# Shaping an antibody against a plasmid maintenance system killer protein

Our target is a plasmid maintenance system killer protein from Gammaproteobacteria. Its site combines a helical face, several strands and neighbouring loops.

Target sequence: MIPSTIERQLARKLDMLAAAEKECDLHNPTGNYYKRLSGTFQGWSSMRVNIQWRLMFRWRNDAADLIYLDPHQDT

Starting antibody Fv: VH: EVQLQESGPGLVKPGGSLSLSCAASGFTFRYANFSWVRQTPERGLEWVAYISLVKNRKYAPSTVKGRFTVSRDNAKNTLYLQMNSLTSEDTAVYYCAARQPLFGVWFPYWGQGTLVTVSS VL: DIQMTQSPASLSASVGDRVTITCRASENDKFLLAWYQQKPGKSPKLLVYNADKLEEGVPSRFSGSGSGTDFSLTISSLQPEDFATYYCQHRSFSSITFGSGTKLEIK

Folding the sequences together gives this model.
Amino acid sequence: MIPSTIERQLARKLDMLAAAEKECDLHNPTGNYYKRLSGTFQGWSSMRVNIQWRLMFRWRNDAADLIYLDPHQDT
Amino acid sequence: EVQLQESGPGLVKPGGSLSLSCAASGFTFRYANFSWVRQTPERGLEWVAYISLVKNRKYAPSTVKGRFTVSRDNAKNTLYLQMNSLTSEDTAVYYCAARQPLFGVWFPYWGQGTLVTVSS
Amino acid sequence: DIQMTQSPASLSASVGDRVTITCRASENDKFLLAWYQQKPGKSPKLLVYNADKLEEGVPSRFSGSGSGTDFSLTISSLQPEDFATYYCQHRSFSSITFGSGTKLEIK
Repeated sequence: MIPSTIERQLARKLDMLAAAEKECDLHNPTGNYYKRLSGTFQGWSSMRVNIQWRLMFRWRNDAADLIYLDPHQDT
Repeated sequence: EVQLQESGPGLVKPGGSLSLSCAASGFTFRYANFSWVRQTPERGLEWVAYISLVKNRKYAPSTVKGRFTVSRDNAKNTLYLQMNSLTSEDTAVYYCAARQPLFGVWFPYWGQGTLVTVSS
Repeated sequence: DIQMTQSPASLSASVGDRVTITCRASENDKFLLAWYQQKPGKSPKLLVYNADKLEEGVPSRFSGSGSGTDFSLTISSLQPEDFATYYCQHRSFSSITFGSGTKLEIK
């Protein structure tokens, strides 16, 4: 169930992930807050959609895959 | 409201080919990832093809690699499975399954399945 | 290549029983393990994802657990509608593997 209030921003972020050719492309714009995760999420990356939502994915072979939407619990 | 419906010829001779289609509605098709999964009572569920929204990357298990090709037509909201060089081992119910970028990387949406019989 | 060993293949139990189904994966990626339920004549239904998280609308009597290569699905008090076949599924970057299934039957 995708909230209707984020559909446009989510679509923009998904298009950005699909179009990216290098991992460094994901740092722009800086509002993406792109980062590689550590600890229990080793091997995962995240990208902000808004204050409540982020995209989780794995970056490998110059592409994002295993993409899913994750709700932030303000952590 | 999300609907996936498989269709295609139900019967084919050994060595033959057929194409299955899966019509999808109730979600934004181009942002979905899709899988084809087949089932028999003896073998249970078996994944046979996957296509990613990312650059339409395709994956298949070694049991069908080279014989089965998944594809998608985003303009028609339709997923396809081309199946070649069929044997009796390929007789099964074939499901299409889909996910949007929801929580997890799993498939909450399934079609009702279509039977493919490979027999003389 | 991910290999999955699911056990038991079949299980007989009574309404109200606590049952546990297990799945062992050949690779250690616990965040990529799910459980599905399938009733006769129906498509599979996602129950548990990321090993221990319940899908929306799934009763709280279902729970998943596990770490490393060993995972389980537990039903704390079996209901009549829970008699079905259960499959675990592991997912990697490039592959998807189902367990062989566990048929849960009425004793």

The target's helical face includes L14 and D15, and the stretch from D65 to L69 offers an acidic group, hydrophobic side chains and exposed backbone. Antibody residues are marked heavy or light and numbered sequentially along each chain. All structures and mutation effects here are computed predictions, not measurements. Each variant is compared with the incumbent, the best design so far.

## 1. Heavy 31, light 32

Does a variant with Y to H at heavy position 31 and L to Y at light position 32 retain less affinity than the start? No, it is predicted to retain about the same, so the start remains the incumbent.

In CDR-H1, histidine keeps tyrosine's packing against target A11 and L14 and adds a hydrogen bond to D15. In CDR-L1, leucine rests on target W44, whereas tyrosine only grazes W44 and F41. Gains and losses may cancel.

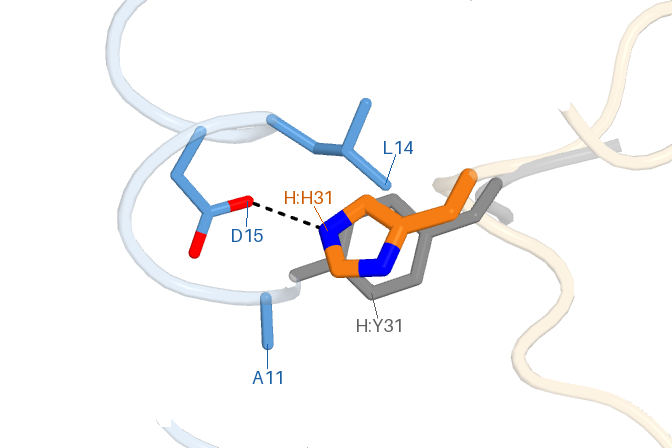
Y to H at heavy position 31, with the old side chain gray, the new one orange, and target A11, L14 and D15 blue. Here and below, any dashes link polar atoms that lie close in one sampled model; a bond that most other predictions lack is treated as absent in the text.

## 2. Heavy 50, light 32 and 92

Is it favourable to combine Y to F at heavy position 50, L to R at light position 32 and S to G at light position 92? The prediction is unfavourable, and the incumbent stays.

The variant cannot be placed reliably, so we reason from the old contacts. Heavy Y50 in CDR-H2 and light S92 in CDR-L3 only brush target D65 and L66, respectively. Light L32 lies against target W44, where a charged replacement may fit poorly.

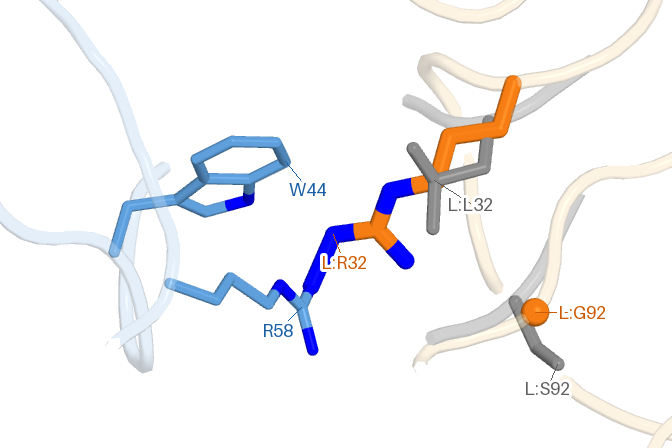
L to R at light position 32 and S to G at light position 92, with target W44 and R58.

## 3. Heavy 54 and 102

Would V to T at heavy position 54 and L to M at heavy position 102 make the antibody bind any differently? Yes, it is expected to bind more weakly, so neither is kept.

In the incumbent, heavy V54 in CDR-H2 meets target I67, and heavy L102 in CDR-H3 meets target M1 and I2. Polar threonine and flexible methionine may suit these greasy surfaces less well, though no dependable structure shows it.

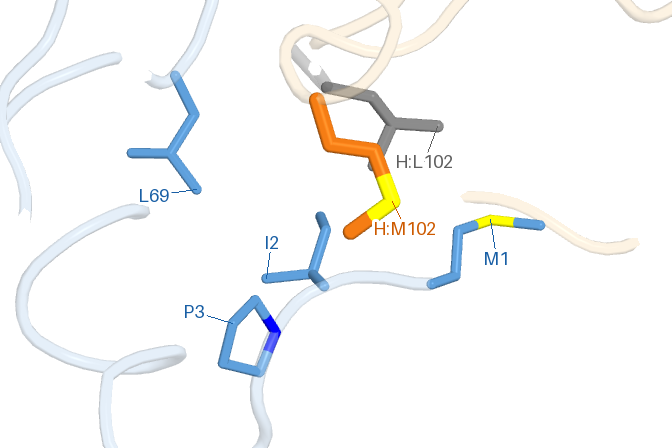
L to M at heavy position 102, with target M1, I2, P3 and L69.

## 4. Heavy 103 and 104

What do F to S at heavy position 103 and G to H at heavy position 104 do to affinity? They raise predicted affinity, giving a new incumbent.

In CDR-H3, serine gives up phenylalanine's packing on target W53 and P71 and merely skims Y68 and L69. Histidine, like glycine, hardly reaches target Y68. Heavy Y50 gains a hydrogen bond to target D65, but the local contacts do not explain the improvement. Replacing glycine may steady the loop.

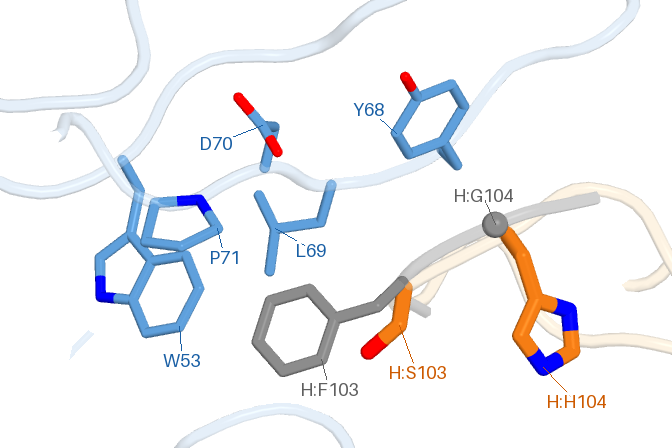
F to S at heavy position 103 and G to H at heavy position 104, with target W53, Y68, L69 and P71.

## 5. Heavy 53, 57 and 103

Does the antibody lose affinity when its heavy chain takes L to F at position 53, R to I at position 57 and S to Y at position 103? No, it is predicted to gain, and all three carry forward.

In CDR-H2, heavy F53 settles against target L14 and I67, where leucine only brushed L14 and A18. Heavy Y103 reaches target W53 and forms a backbone hydrogen bond with L69, while heavy K58 gains a salt bridge to target D65. These gains apparently outweigh losing heavy R57's contacts with target N61 and A63, and heavy Y50's hydrogen bond.

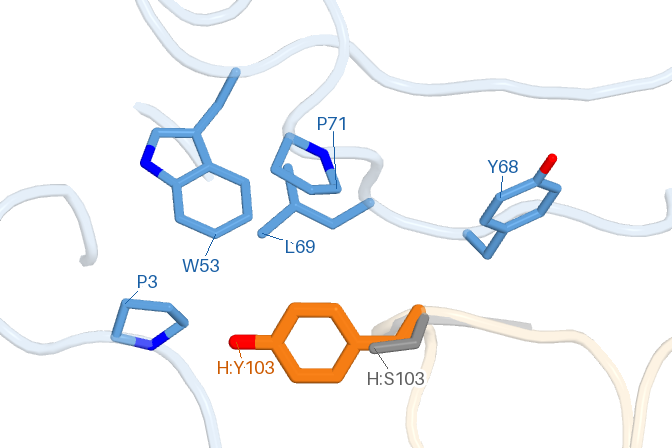
S to Y at heavy position 103, with target W53 and L69.

## 6. Heavy 99 and 103

Are R to K at heavy position 99 and Y to S at heavy position 103 favourable for binding? They are computed to be strongly unfavourable, and both are dropped.

In the incumbent's CDR-H3, R99 hydrogen-bonds to the backbone of target I67, and heavy Y103 covers target W53. No trustworthy pose emerges for the variant. Since serine was acceptable in variant 4, suspicion falls on lysine, which keeps arginine's charge but lacks its reach and branched hydrogen-bonding group.

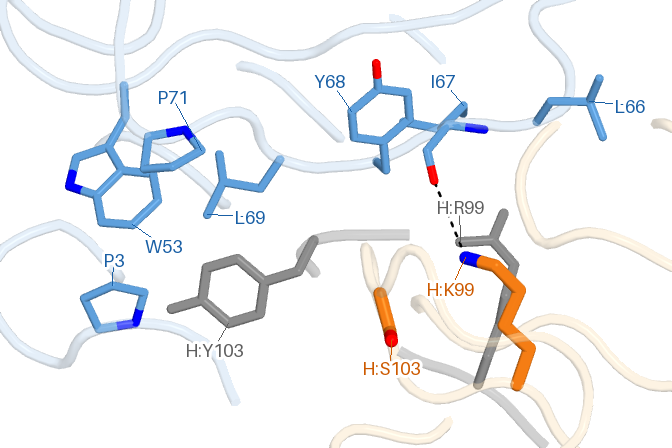
R to K at heavy position 99 and Y to S at heavy position 103, with target W53, I67 and L69.

## 7. Heavy 31, 99 and 103

Would binding change with Y to L at position 31, R to G at position 99 and Y to W at position 103, all in the heavy chain? Yes, modelled binding is far weaker, and the incumbent stands.

The pose shifts. Heavy Y31 had engaged target A11, L14 and D15, but leucine lies against E7 instead. Glycine loses the bond to target I67. Tryptophan keeps the backbone bond with target L69 while trading W53 for P71. Losing two polar anchors plausibly lets the antibody slide.

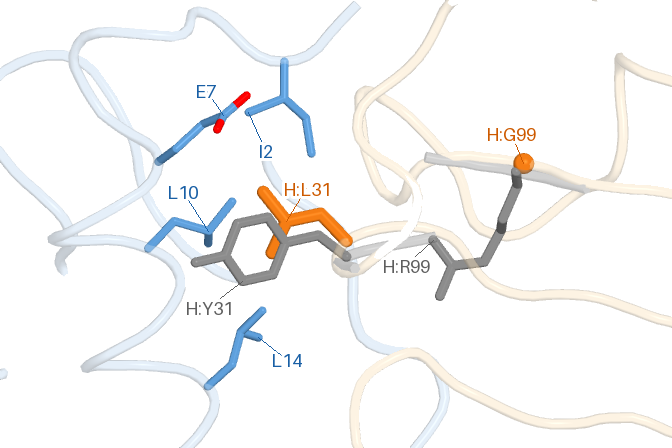
Y to L at heavy position 31 and R to G at heavy position 99, with the old binder laid onto the new pose beside target I2, E7, L10 and L14.

## 8. Heavy 53, 99 and 105

What happens to affinity with the heavy mutations F to Y at position 53, R to H at position 99 and V to L at position 105? Predicted affinity falls, so none is retained.

Heavy Y53 preserves the ring's packing and adds a hydrogen bond to target L14's backbone. In CDR-H3, leucine sits on target L66 and Y68 as valine did. The likelier culprit is the shorter histidine, which loses arginine's bond to target I67.

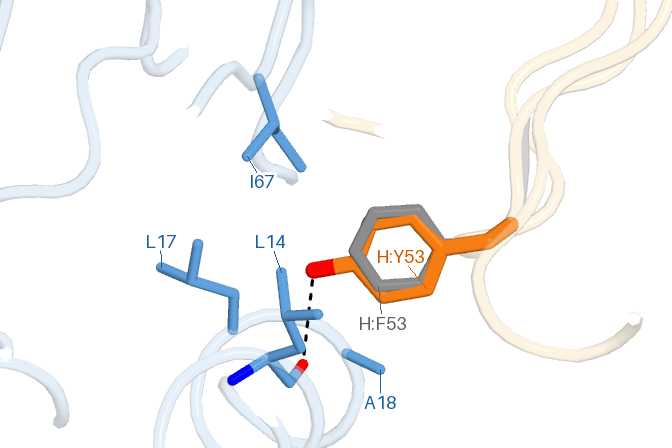
F to Y at heavy position 53, with target L14, L17, A18 and I67.

## 9. Heavy 30, 56 and 100

Is less affinity retained after the heavy mutations R to Y at position 30, N to V at position 56 and Q to M at position 100? No, computed affinity is about the same, and the incumbent remains.

Each heavy CDR gives something up. Tyrosine loses the salt bridge to target D15, valine loosens the contact with target D65, and methionine loses glutamine's packing and hydrogen bond with target M1. The contacts do not explain the tie, though it suggests these interactions are dispensable.

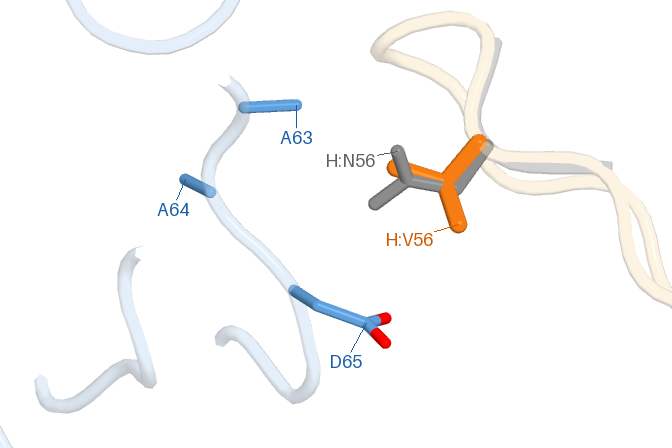
N to V at heavy position 56, with target A63, A64 and D65.

## 10. Heavy 104, light 31

Is H to M at heavy position 104, with F to Y at light position 31, favourable or unfavourable? It is predicted to be very unfavourable, so we keep the incumbent.

Methionine packs against target W44 and Y68, where histidine made scant contact. In CDR-L1, tyrosine adds target T40 to the existing F41 contact. However, heavy Y103 loses target W53, so the extra packing may come at the expense of CDR-H3's shape.

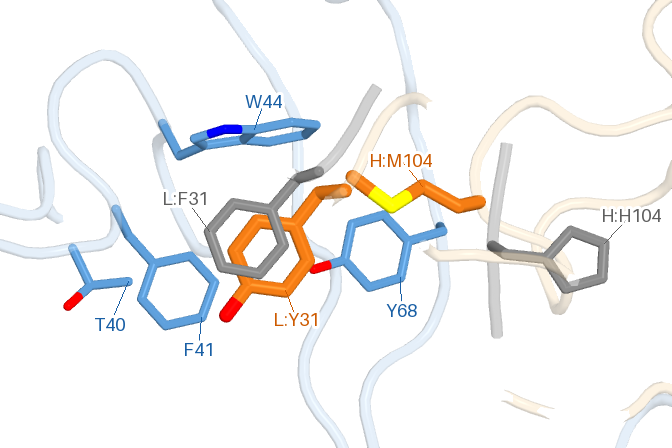
F to Y at light position 31 and H to M at heavy position 104, with target T40, F41, W44 and Y68.

## 11. Heavy 33 and 103

Would N to D at heavy position 33 and Y to F at heavy position 103 alter binding? Yes, it is expected to be stronger, and this variant becomes the incumbent.

Phenylalanine keeps the contacts with target W53 and L69 and adds I2, perhaps because a ring without a hydroxyl suits this nonpolar patch. Heavy Y50 regains its bond to target D65. Neither residue at heavy position 33, in CDR-H1, makes lasting target contact, but an indirect contribution remains possible.

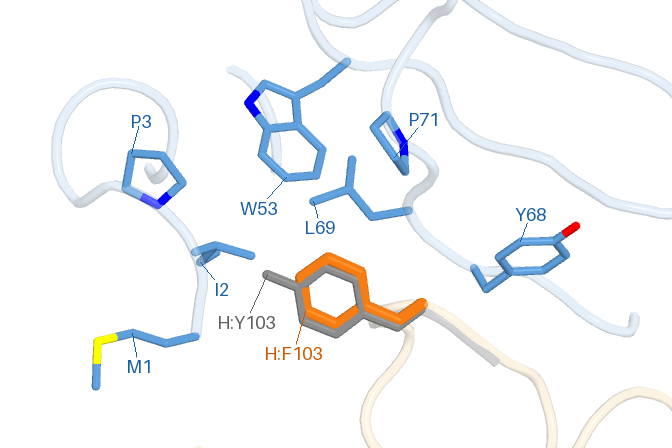
Y to F at heavy position 103, with target I2, W53 and L69.

## 12. Heavy 31 and 99, light 91

What do Y to A at heavy position 31, R to I at heavy position 99 and R to I at light position 91 do to affinity? They lower predicted affinity sharply and are discarded.

The variant's placement is uncertain. Alanine cannot reproduce tyrosine's broad helix contact or its bond to target D15, and isoleucine's side chain cannot hydrogen-bond to target I67. In CDR-L3, light R91's packing against target L66 is also at risk.

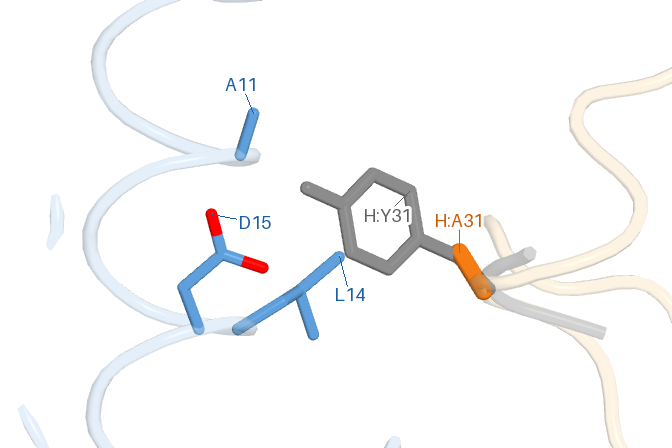
Y to A at heavy position 31, with the variant laid onto the earlier design's pose beside target A11, L14 and D15.

## 13. Heavy 104, light 93

Does a variant with H to V at heavy position 104 and F to K at light position 93 retain less affinity? Yes, it is predicted to retain much less, leaving the incumbent in place.

Valine, like histidine, only grazes target Y68. In CDR-L3, phenylalanine lies against target R60, whereas lysine scarcely meets it and may be repelled by its charge. Heavy N56 also loses a hydrogen bond to target A64's backbone.

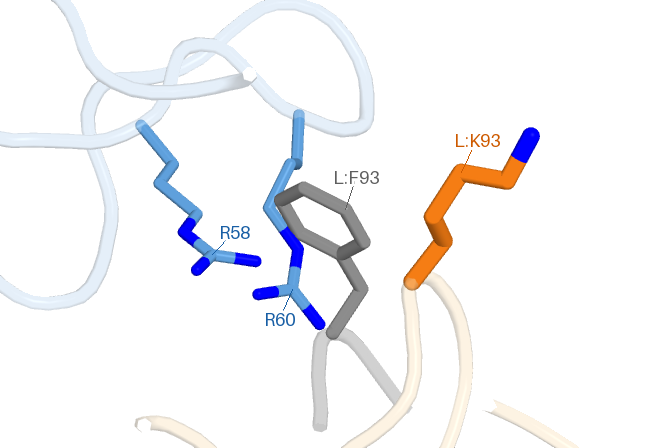
F to K at light position 93, with target R58 and R60.

## 14. Heavy 104, light 93

Do H to I at heavy position 104 and F to A at light position 93 favour binding? No, the pair is modelled as highly unfavourable and is set aside.

Alanine still contacts target R60, and isoleucine still only brushes target Y68. Yet the backbone bond with target L69 moves from heavy F103 to heavy L102, and heavy Y50 loses its bond to target D65. With no new charge to blame, a rearranged CDR-H3 is a reasonable inference.

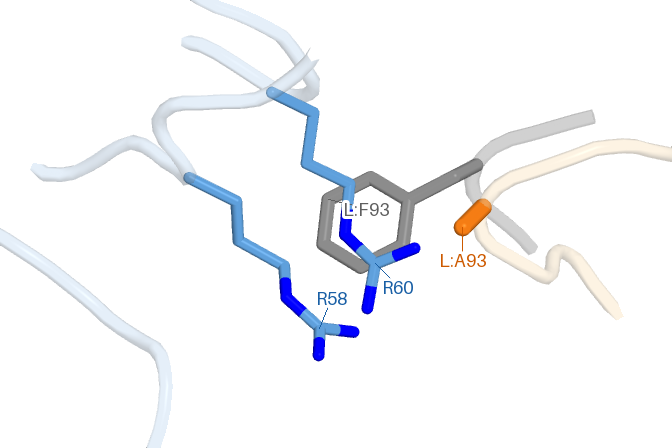
F to A at light position 93, with target R58 and R60.

## 15. Heavy 99, light 91

Would R to Y at heavy position 99 and R to L at light position 91 leave binding any different? Yes, predicted binding is far weaker, so the incumbent holds.

Leucine preserves the packing on target L66. Tyrosine loses the hydrogen bond to target I67, and heavy P101 and F103 lose their backbone bonds with target L69, which pairs with heavy L102 instead. Heavy R99 may therefore help align the whole loop.

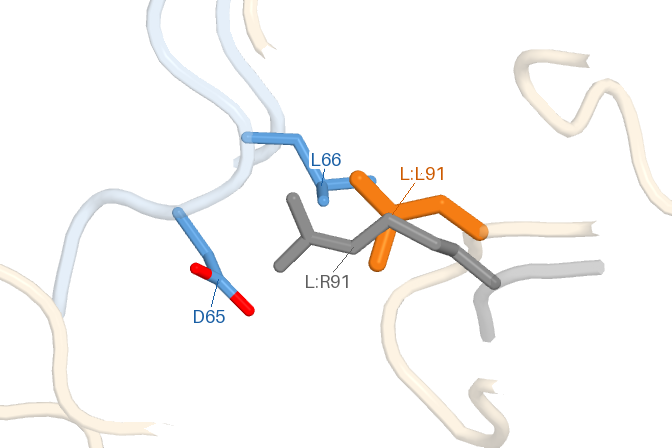
R to L at light position 91, with target D65 and L66.

## 16. Heavy 104, light 91

How does affinity respond to H to L at heavy position 104 and R to G at light position 91? Computed affinity drops steeply, and neither mutation is kept.

There is no reliable complex to inspect. Glycine removes the side chain that rested on target L66. Histidine's faint contact with target Y68 explains little, though replacing it may again disturb CDR-H3.

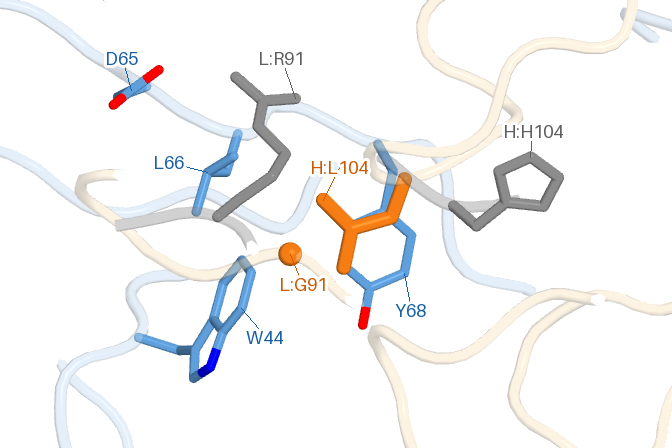
H to L at heavy position 104 and R to G at light position 91, with target W44, D65, L66 and Y68.

## What does this target want from a binder?

Variant 11 is the best overall, with a confidently modelled interface and far better predicted binding than the start. Its heavy chain carries N to D at position 33, L to F at position 53, R to I at position 57 and G to H at position 104. Heavy position 103 is back to phenylalanine, and the light chain is unchanged.

Final sequence: VH: EVQLQESGPGLVKPGGSLSLSCAASGFTFRYADFSWVRQTPERGLEWVAYISFVKNIKYAPSTVKGRFTVSRDNAKNTLYLQMNSLTSEDTAVYYCAARQPLFHVWFPYWGQGTLVTVSS VL: DIQMTQSPASLSASVGDRVTITCRASENDKFLLAWYQQKPGKSPKLLVYNADKLEEGVPSRFSGSGSGTDFSLTISSLQPEDFATYYCQHRSFSSITFGSGTKLEIK

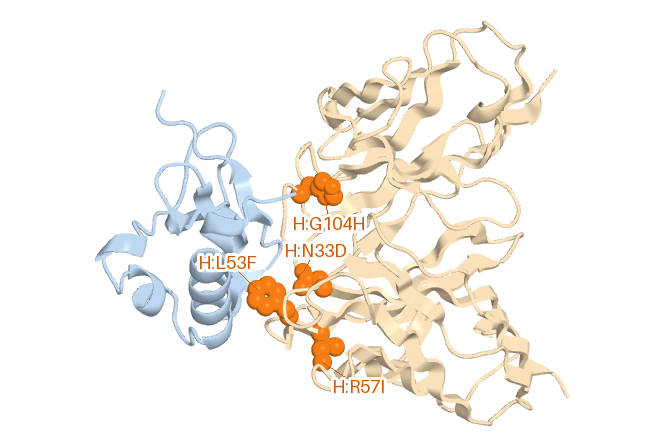
The final complex, with the target pale blue, the antibody pale orange and side chains that differ from the start as orange spheres.

Because the mutations come in groups, individual preferences are inferences. The predictions favour a CDR-H3 that grips the target's backbone, with heavy R99 bonding to target I67 and the backbones of heavy P101 and F103 bonding to target L69. They also favour histidine at heavy position 104, despite its slight contact.

Around that core, they favour aromatic rings: heavy Y31 on the target helix, heavy F53 on target L14 and I67, heavy F103 on target I2 and W53, and light F93 on target R60. Heavy Y50 and K58 give target D65 polar partners, and light R91 covers target L66.

Heavy positions 30, 56 and 100 look tolerant. The changes to avoid are replacements of heavy R99, even by lysine, hydrophobic replacements of heavy H104 and, less certainly, mutations of light R91 or F93. Every variant containing one is predicted to bind more weakly.